The target is a TlpA family protein disulfide reductase from Sedimenticola.

Target sequence (residues cited without a prefix): MQILKLLLLGLLLSLFSPAQGADLILPDLTGKDRALSEFRGKWVLINFWATWCPPCIEEMPELERFHAAHKDKDAMVVGVNMEDIELAELKEFVESMFISYPVLLAPSDGTTVLGRISALPTSLLISPQGELIERRIGSVTEEMIEQMIERHSNDLKQVKNSNN

Starting antibody Fv (heavy chain H: and light chain L:, each numbered sequentially): VH: EVQLQESGPGLVKPSETLSLTCTVSGFSLRSSIISWVRQPPGKGLEWLGVMLAKGLKAYNSVFKSRLTISKDNSKNQVSLKLSSVTAADTAVYYCARLERKLMSLAYWGQGTLVTVSS VL: DIVLTQSPDSLAVSLGERATINCRASESLLAYGQNYLHWFQQKPGQPPKLLIYRASNRASGIPDRFSGSGSRTDFTLTISSLQAEDVAVYYCHQSESQRWTFGGGTKVEIK

Folding the sequences together gives this model.
Amino acid sequence: MQILKLLLLGLLLSLFSPAQGADLILPDLTGKDRALSEFRGKWVLINFWATWCPPCIEEMPELERFHAAHKDKDAMVVGVNMEDIELAELKEFVESMFISYPVLLAPSDGTTVLGRISALPTSLLISPQGELIERRIGSVTEEMIEQMIERHSNDLKQVKNSNN
Amino acid sequence: EVQLQESGPGLVKPSETLSLTCTVSGFSLRSSIISWVRQPPGKGLEWLGVMLAKGLKAYNSVFKSRLTISKDNSKNQVSLKLSSVTAADTAVYYCARLERKLMSLAYWGQGTLVTVSS
Amino acid sequence: DIVLTQSPDSLAVSLGERATINCRASESLLAYGQNYLHWFQQKPGQPPKLLIYRASNRASGIPDRFSGSGSRTDFTLTISSLQAEDVAVYYCHQSESQRWTFGGGTKVEIK
């Protein structure tokens, strides 16, 4: 029973595997394709935003603080701009906001392998293994991101302890 | 010079589709946010909708089921379609451009009157 | 949706006197130190004209007799000395949410 359930789960993960899972490939501001798989080993907060979106702009300093505090260890931010905006204009905006995290460009139809984005801002929390863990519609703060990560890490630790 | 010009039929029959075009010049449509606003005769301004981002539109909830906004960058045109019209849809229709630095509708077309009548 | 309630519906003011128009929002329009409430003037047969953006900033070319104030949910447009060319309908507008809304308008006339 347990071995069969584990084999079926493994098979399901294989069926969803590289083209479906958390491997999001989008161009950055230089036109170079970046893959979500580049960031395996870290928590990744993928933030969908636009320059006209007041709550998106409001949260950017929070996202930058989180990114700066975590990027060299356990977590990072990746921004995805949802606008059909001139690249030079977007570069200038990002520079004016003092953002250091990577900013990528959404696909032309706004649909990604991680699903459809129906409102801005939207943040997706991706585990170090590349799994979509949590979706948040609306603004986030540095503290909220840390709490989301801690909550999931504690759940994983609790599962490990119960199996011992 | 930034310009917006609404165009379309002045008269539309009930139950048909109202179709309008906003033609722009003096700026890049591709990077611009254009909204539609209408004003029934003798009444206030009524926001209709906007194309906000790739695959993301926002519509007034009253009109959401009948309303389509689209953008054609190669023609410098934004389109409005409102299906199943009634006399209540008689109004002056405006297109307006968001100025990102102001976060407000700084540029407006002159408007076009659409009358819904048999 | 965020409802904007303007008061009064109409206002008659003597030439040279102060006109005051209020706009109340059903939800706060304050986001990261900015209020996304705007004021428009509309004269008969003309499109709306932006007067005040983000609560208190005059748009380019707007006379200094027009001023805006308020925060969060309560906003005021003031015309410090009404002139004949100020006879119009005035609208508040919010761009804080994805679904924008207008107030119902305030008609200003010479008494």
């Amino acid at each position: 029973m347990q071995i069969l359930k584990l084999l079926l789960l493994g098979l399901l993960l294989s069926l969803f595997s590289p083209a479906q899972g958390a491997d999001l490939i989008l161009p950055d501001l230089t036109g170079k394709d970046r893959a979500l798989s580049e960031f395996r080993g870290k928590w990744v907060l993928i933030n969908f935003w636009a320059t006209w979106c007041p709550p998106c702009i409001e949260e950017m300093p929070e996202l930058e603080r989180f990114h700066a505090a975590h990027k060299d260890k356990d977590a990072m931010v990746v921004g995805v701009n949802m606008e059909d905006i001139e690249l030079a204009e977007l570069k200038e905006f990002v520079e004016s906001m003092f953002i250091s995290y990577p900013v990528l460009l959404a696909p032309s139809d706004g649909t990604t392998v991680l699903g459809r984005i129906s409102a801005l801002p939207t943040s997706l929390l991706i585990s170090p293994q590349g799994e979509l863990i949590e979706r948040r519609i609306g603004s986030v703060t540095e503290e909220m991101i840390e709490q989301m990560i801690e909550r999931h890490s504690n759940d994983l630790k609790q599962v490990k302890n119960s199996n011992n | 010079e930034v310009q917006l010009q609404e165009s379309g039929p002045g008269l539309v029959k009930p139950s048909e589709t109202l179709s309008l075009t906003c033609t722009v010049s003096g700026f890049s449509l591709r990077s611009s946010i254009i909204s539609w606003v209408r004003q029934p005769p003798g009444k206030g301004l009524e926001w209709l909708g906007v194309m906000l981002a790739k695959g993301l539109k926002a519509y007034n909830s009253v009109f959401k089921s009948r309303l389509t906004i689209s953008k054609d960058n190669s023609k410098n045109q934004v389109s409005l379609k409102l299906s199943s019209v009634t006399a209540a849809d008689t109004a002056v229709y405006y297109c307006a451009r968001l100025e990102r630095k102001l976060m407000s509708l700084a540029y407006w077309g002159q408007g076009t009157l659409v009358t819904v009548s048999s | 949706d965020i409802v904007l309630t303007q008061s009064p519906d109409s206002l008659a003011v003597s030439l040279g006197e102060r006109a005051t128009i209020n706009c109340r929002a059903s939800e706060s329009l304050l986001a990261y130190g900015q209020n996304y409430l705007h004021w428009f003037q509309q004269k008969p047969g003309q499109p709306p004209k932006l007067l005040i953006y983000r609560a208190s900033n005059r748009a380019s070319g707007i006379p200094d007799r027009f001023s805006g104030s308020g925060s969060r949910t309560d906003f005021t447009l003031t015309i410090s000395s009404l002139q004949a060319e100020d006879v119009a309908v005035y609208y508040c507008h919010q761009s804080e949410s994805q679904r924008w809304t207008f107030g119902g308008g305030t008609k200003v006339e010479i008494k």

All structures and binding effects described here are predicted by computation, not measured in a laboratory.

## Step 1: H:R30G + L:S95W + L:E96K

In CDR-H1, H:R30 forms a salt bridge with D84. In CDR-L3, L:S95 grazes P54, and L:E96 grazes P54 and P55. The triple substitution is predicted to reduce affinity for the target, and the starting design remains the parent. The variant has no reliably modelled binding mode. Removing the salt bridge or crowding the prolines could be responsible, but the effects cannot be separated.

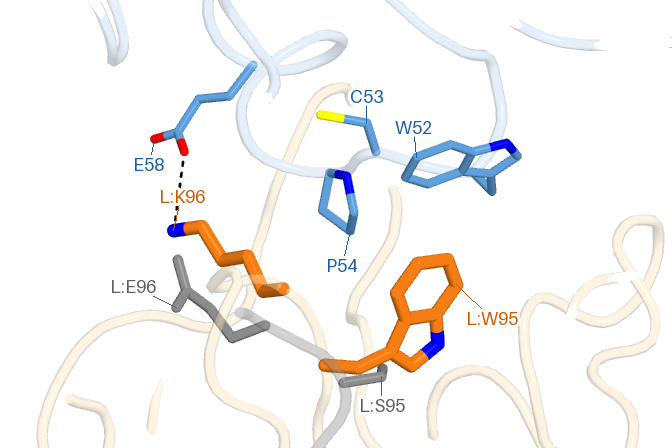
L:E96K and L:S95W near W52, C53, P54 and E58, with old side chains in gray, new ones in orange and target residues in blue. Each close-up shows one of several predicted models, with close polar atoms joined by dashes; the description keeps to bonds found in a majority of the models.

## Step 2: H:R100Q + L:A31R + L:Y32K

H:R100, in CDR-H3, pairs with the carboxylate of E83. In CDR-L1, L:A31 brushes E58, while L:Y32 lies against E58 and P61 and makes a backbone hydrogen bond to E58. Consider these mutations together, which tend to worsen predicted binding greatly. The variant cannot be placed on the target with confidence. New positive charges near E58 apparently do not make up for losing the arginine and the aromatic ring.

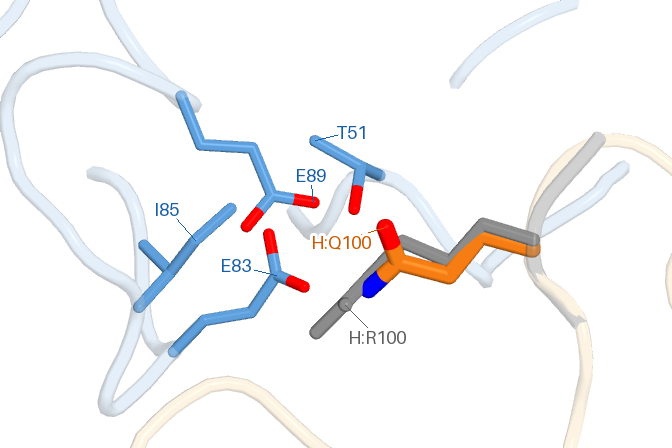
H:R100Q, laid onto the parent's pose, with T51, E83, I85 and E89.

## Step 3: H:K54L

H:K54, in CDR-H2, contacts M82, E83, D84, A106 and S108, and hydrogen-bonds to the backbones of M82 and A106. For predicted binding to the target, H:K54L is very harmful, and it is discarded. No dependable complex emerges. Leucine can neither donate a side-chain hydrogen bond nor complement the nearby acids, and this parent may have too little support elsewhere to absorb that loss.

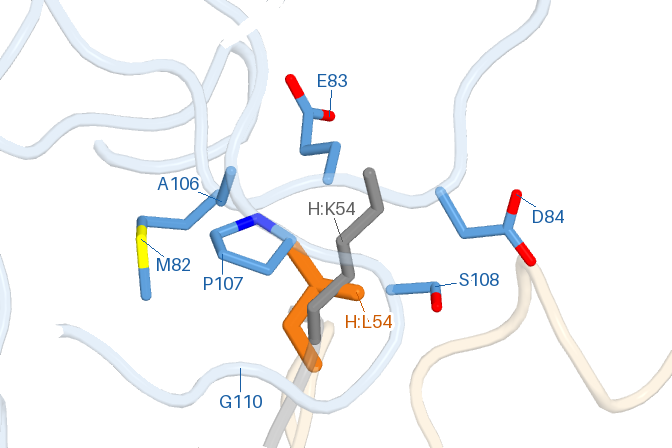
H:K54L beside M82, E83, D84, A106 and S108.

## Step 4: H:L102Y + H:M103F + L:E96Y

In CDR-H3, H:L102 has no persistent target contact, while H:M103 rests on W52 and P54. L:E96 lies at the fringe of P54 and P55. The combined substitution is predicted to enhance affinity, and the variant becomes the parent.

L:Y96 now packs against both prolines, H:F103 contacts W52, and H:Y102 still makes no lasting contact. H:A53 gains contact with E83 and H:L56 with M82, while H:L52 loses a backbone hydrogen bond to W52 and L:Y32 its packing on E58. An aromatic face plausibly suits proline rings better than a carboxylate does, although no single mutation can be credited.

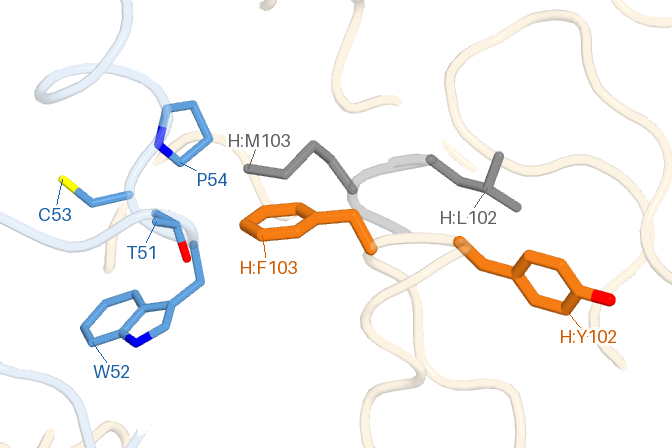
H:M103F and H:L102Y with T51, W52, C53 and P54.

## Step 5: H:R30K

In the new parent, H:R30 only skims D84. Consider H:R30K, which tends to leave predicted binding alone and is not retained. The lysine lies against D84, and H:L56 picks up contact with W52. Both side chains are long and positively charged, which probably makes them interchangeable here.

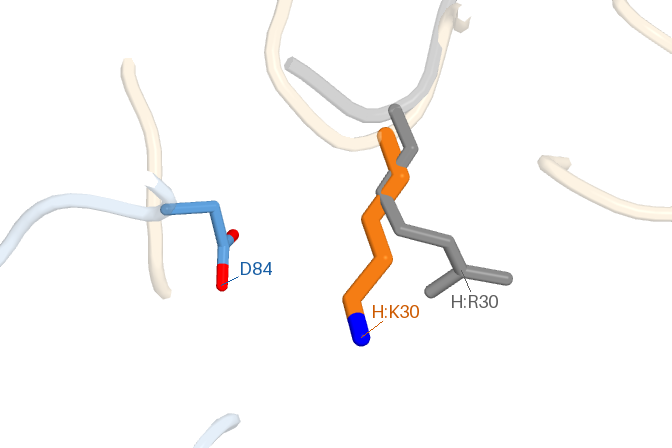
H:R30K next to D84.

## Step 6: L:L30M

L:L30, in CDR-L1, makes only glancing contact with E58. For predicted binding, L:L30M is inconsequential, and the parent stands. Methionine is equally remote from E58, although H:K54 gains a backbone hydrogen bond with G110 and H:L56 reaches W52. Exchanging similar hydrophobic residues at the margin probably changes little that the target encounters.

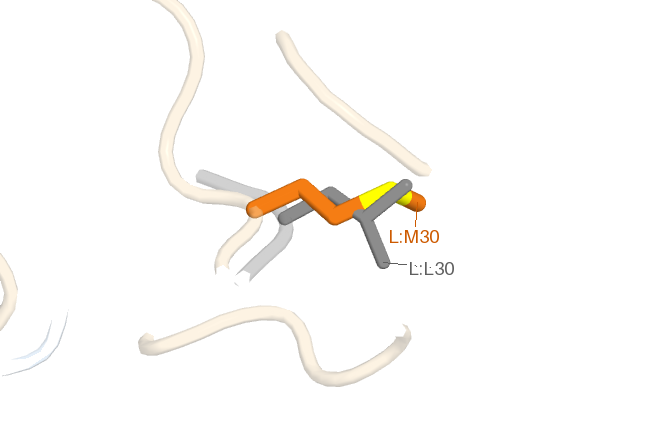
L:L30M, with no target residue near enough to be drawn.

## Step 7: H:L98W

H:L98, in CDR-H3, has no sustained contact with the target. The H:L98W substitution is predicted to enhance affinity greatly, and it is carried forward. The new indole packs against W52, as H:L56 and L:Q98 now also do, while a backbone hydrogen bond from H:G55 to R116 is lost. The larger side chain probably fills space that leucine leaves empty, helping to enclose the target's tryptophan and shield it from water.

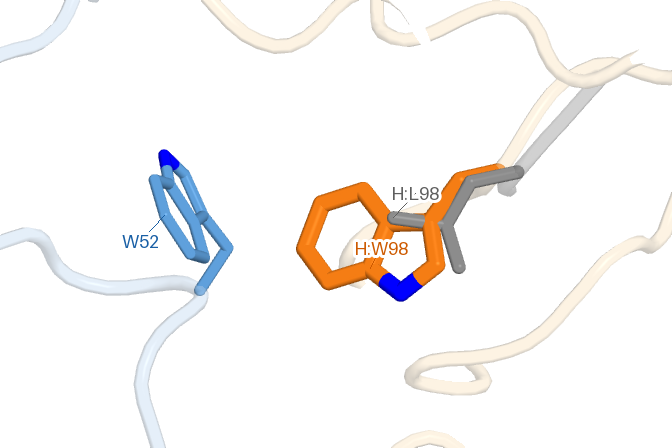
H:L98W alongside W52.

## Step 8: L:Y32M

L:Y32 now lies against I57, P61 and M97 and retains its backbone hydrogen bond to E58. Consider L:Y32M, which tends to leave modelled binding unchanged, so tyrosine stays. Methionine contacts I57, E58 and P61, though not M97, and keeps the backbone bond; the bond between H:G55 and R116 also returns. This helical patch seems to accept a sizeable nonpolar side chain whether or not it is aromatic.

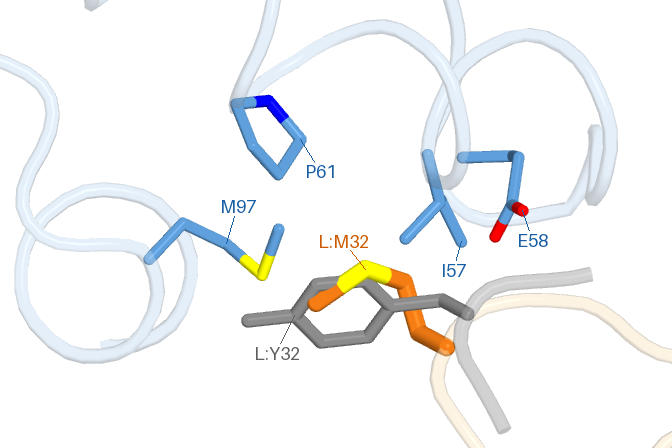
L:Y32M among I57, E58, P61 and M97.

## Step 9: H:L52G

H:L52, in CDR-H2, is one of the residues surrounding the target's W52. For predicted binding, H:L52G is harmful, and it is set aside. Glycine makes no stable contact, L:Q98 shifts from W52 toward A119, and H:A53 loses E83. H:K54 trades its salt bridge with D84 for a hydrogen bond to the E83 backbone. Removing the side chain probably opens the enclosure around W52 and may also loosen the loop.

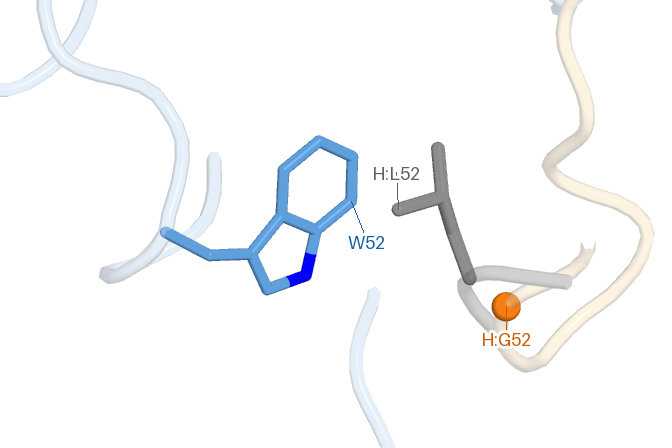
H:L52G near the target's W52.

## Step 10: H:R100A + L:Y32K + L:S95D

In this parent, H:R100 forms salt bridges with E83 and E89, hydrogen-bonds to T51 and touches I85. L:Y32 covers I57, P61 and M97, and L:S95 sits just within reach of P54. The triple substitution is predicted to reduce affinity sharply and is dropped.

The variant's position on the target is too uncertain to assign contacts. Alanine cannot sustain the arginine's polar network, and the other mutations put charges near nonpolar surfaces. As in step 2, H:R100 and L:Y32 change together, so their contributions remain entangled.

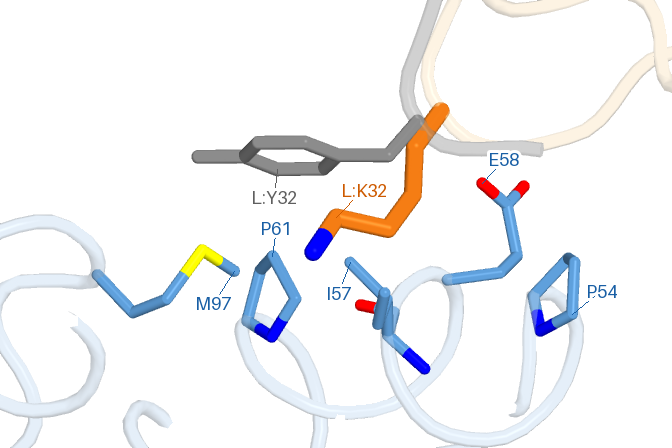
L:Y32K, laid onto the parent's pose, with P54, I57, E58, P61 and M97.

## Step 11: H:F103W

H:F103 sits against T51, W52 and P54. Consider H:F103W, which tends to worsen predicted binding and is not adopted. Tryptophan keeps T51 and W52 and reaches I57, but gives up P54. The larger ring may fit this space poorly, a contrast with step 7, where tryptophan replaces a residue that does not yet engage the target.

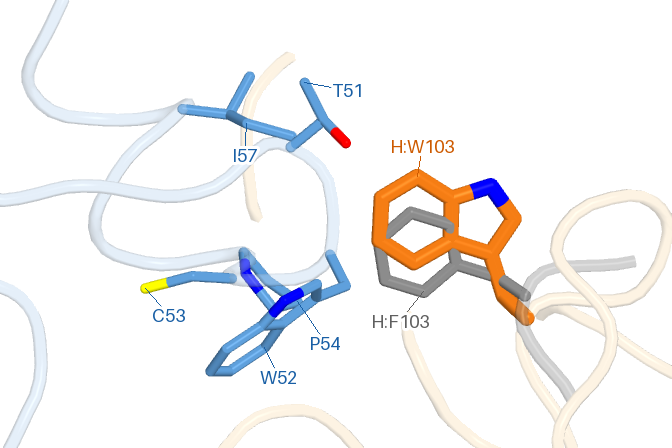
H:F103W with T51, W52, C53, P54 and I57.

## Step 12: H:L52Q + L:A31I + L:Y96E

H:L52 contacts W52, L:A31 contacts P54, and L:Y96 covers P54 and P55. For predicted binding, this combination is very harmful, and the parent is kept.

H:Q52 still meets W52, and L:I31 touches both P54 and E58, but L:E96 scarcely reaches the prolines. L:Y32 loses its backbone bond to E58, and L:Q98 leaves W52. Uncovering the prolines is a plausible cause, consistent with step 4, although a polar amide beside W52 or added bulk at L:31 could also contribute.

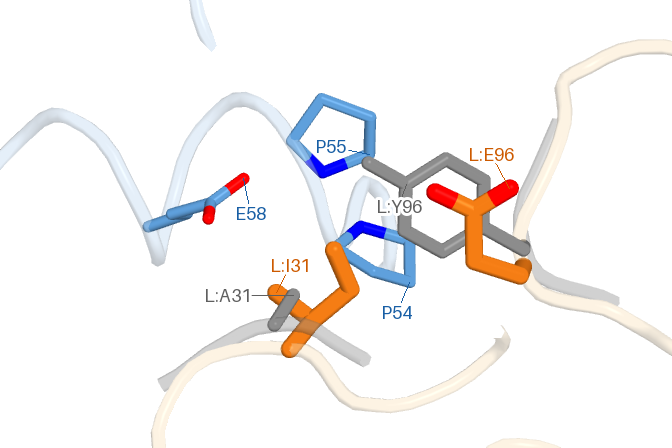
L:A31I and L:Y96E near P54, P55 and E58.

## Step 13: H:F103M

This mutation restores the starting residue in place of the phenylalanine that contacts T51, W52 and P54. The H:F103M substitution is predicted to be neutral with respect to affinity, and phenylalanine stays. Methionine retains only the W52 contact, which appears sufficient in this parent. That hints that the gain in step 4 comes from the other mutations, with the caveat that H:W98 was absent then.

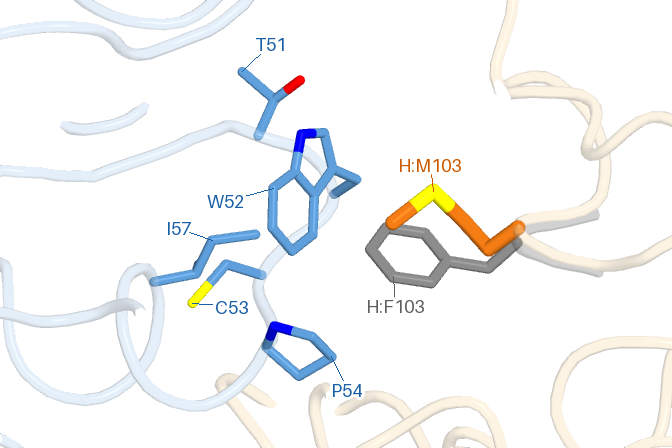
H:F103M with T51, W52, C53, P54 and I57.

## Step 14: H:A53S

H:A53, in CDR-H2, rests against E83. Consider H:A53S, which tends to improve predicted binding and yields the next parent. Serine keeps the E83 contact and adds hydrogen bonds to W52 and the backbone of M82, while H:K54 loses its packing against A106. The hydroxyl probably satisfies polar groups that a methyl cannot, at little cost in volume.

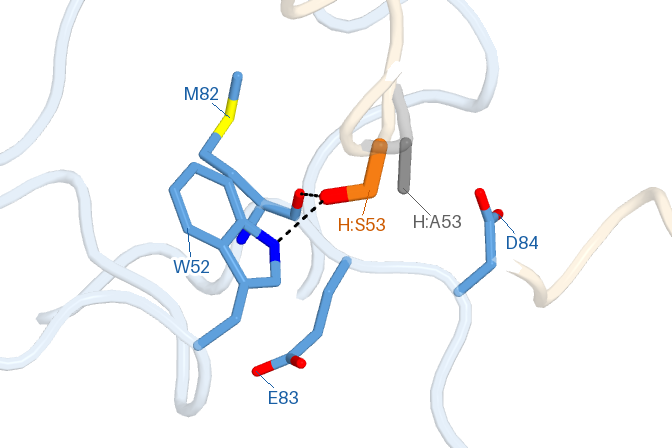
H:A53S among W52, M82, E83 and D84.

## Step 15: H:L56F

H:L56, also in CDR-H2, contacts W52, M82, S118 and L120. For predicted binding, H:L56F is harmful, so leucine is retained. Phenylalanine keeps those neighbours and adds I117 and A119, and H:K54 regains A106, but L:Q98 loses its hydrogen bond to the S118 backbone. The bulkier ring may displace this target loop, so broader contact need not mean a better fit.

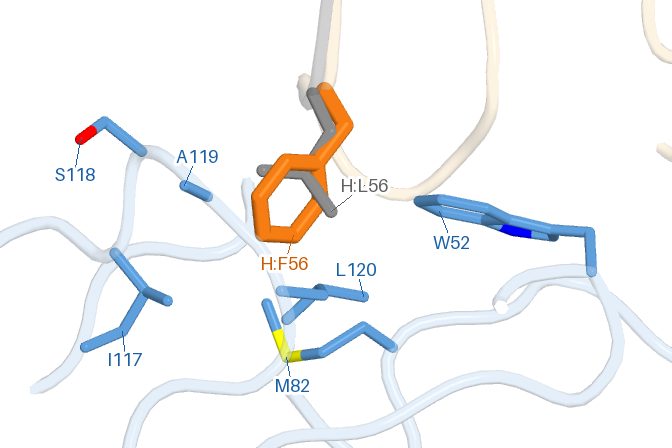
H:L56F with W52, M82 and the segment from I117 to L120.

## Step 16: H:K54L

H:K54 now lies along M82, E83, D84, P107 and S108, with a salt bridge to D84 and a hydrogen bond to the A106 backbone. In this parent, the H:K54L substitution is predicted to be neutral with respect to affinity, and lysine is kept.

Leucine loses both polar interactions but packs against M82, E83, D84, S108 and G110, while H:R30 gains packing on D84. The contrast with step 3 suggests that the mutations acquired since then hold the complex well enough to make the lysine dispensable.

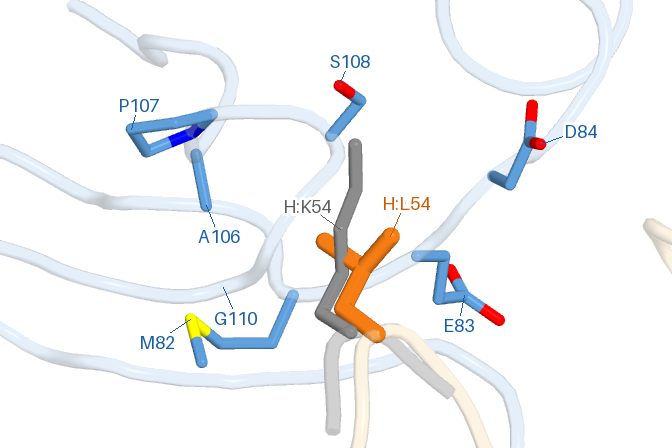
H:K54L with M82, E83, D84, P107, S108 and G110.

## Step 17: H:K54L + H:R100Y + L:Y96T

In the parent, H:K54 pairs with D84, H:R100 bonds to T51, E83 and E89, and L:Y96 covers P54 and P55. Consider all three mutations together, which tend to worsen predicted binding severely and are not kept. No trustworthy binding mode is obtained. Because H:K54L alone is tolerated, suspicion falls on losing the arginine or the tyrosine ring, though removing both positive charges from the acidic patch may compound the damage.

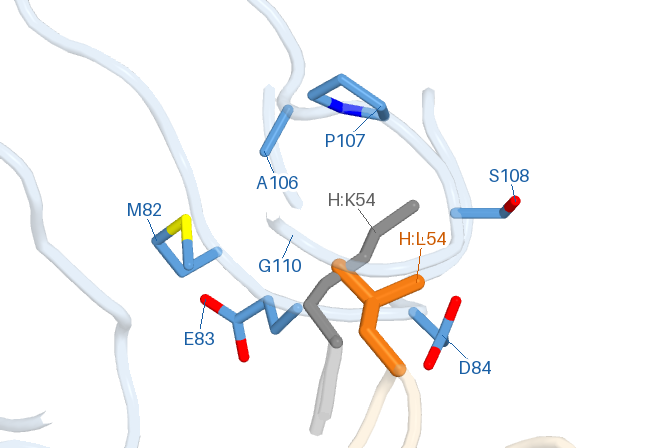
H:K54L, laid onto the parent's pose, with M82, E83, D84, A106 and S108.

## The final design and the target's preferences

The best design is that of step 14, which carries H:A53S + H:L98W + H:L102Y + H:M103F + L:E96Y. It is predicted to bind far better than the starting Fv, with a confidently modelled interface.

Final sequence: VH: EVQLQESGPGLVKPSETLSLTCTVSGFSLRSSIISWVRQPPGKGLEWLGVMLSKGLKAYNSVFKSRLTISKDNSKNQVSLKLSSVTAADTAVYYCARWERKYFSLAYWGQGTLVTVSS VL: DIVLTQSPDSLAVSLGERATINCRASESLLAYGQNYLHWFQQKPGQPPKLLIYRASNRASGIPDRFSGSGSRTDFTLTISSLQAEDVAVYYCHQSYSQRWTFGGGTKVEIK

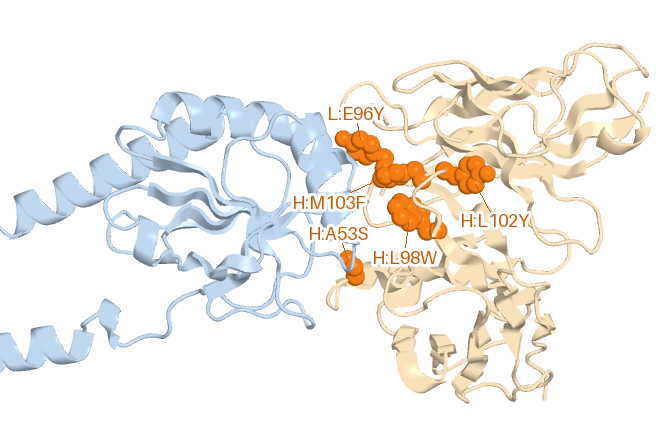
The final complex, with the target in pale blue, the binder in pale orange and side chains that differ from the start as orange spheres.

The predictions favor, above all, a snug enclosure around W52. Tryptophan at H:98 gives the largest gain traceable to one mutation, and it is accompanied by H:I33, leucines at H:52 and H:56, and phenylalanine or methionine at H:103. Size matters in both directions, since glycine at H:52, phenylalanine at H:56 and tryptophan at H:103 each weaken predicted binding. A small hydrogen-bonding residue, serine, is favored at H:53.

Facing the acidic residues E83, D84 and E89, the predictions favor positive charge. Every variant lacking H:R100 fares far worse, although each also carries other mutations. H:30 accepts arginine or lysine, and lysine is the safer choice at H:54, where leucine is tolerated only in the improved design.

On the light chain, the predictions favor tyrosine at L:96 over P54 and P55, again on evidence from combined mutations, and tyrosine or methionine at L:32 against I57 and P61. Charged residues at either position appear only in poorer designs and are best avoided, as is added bulk that disturbs the hydrogen bond from L:Q98 to the S118 backbone.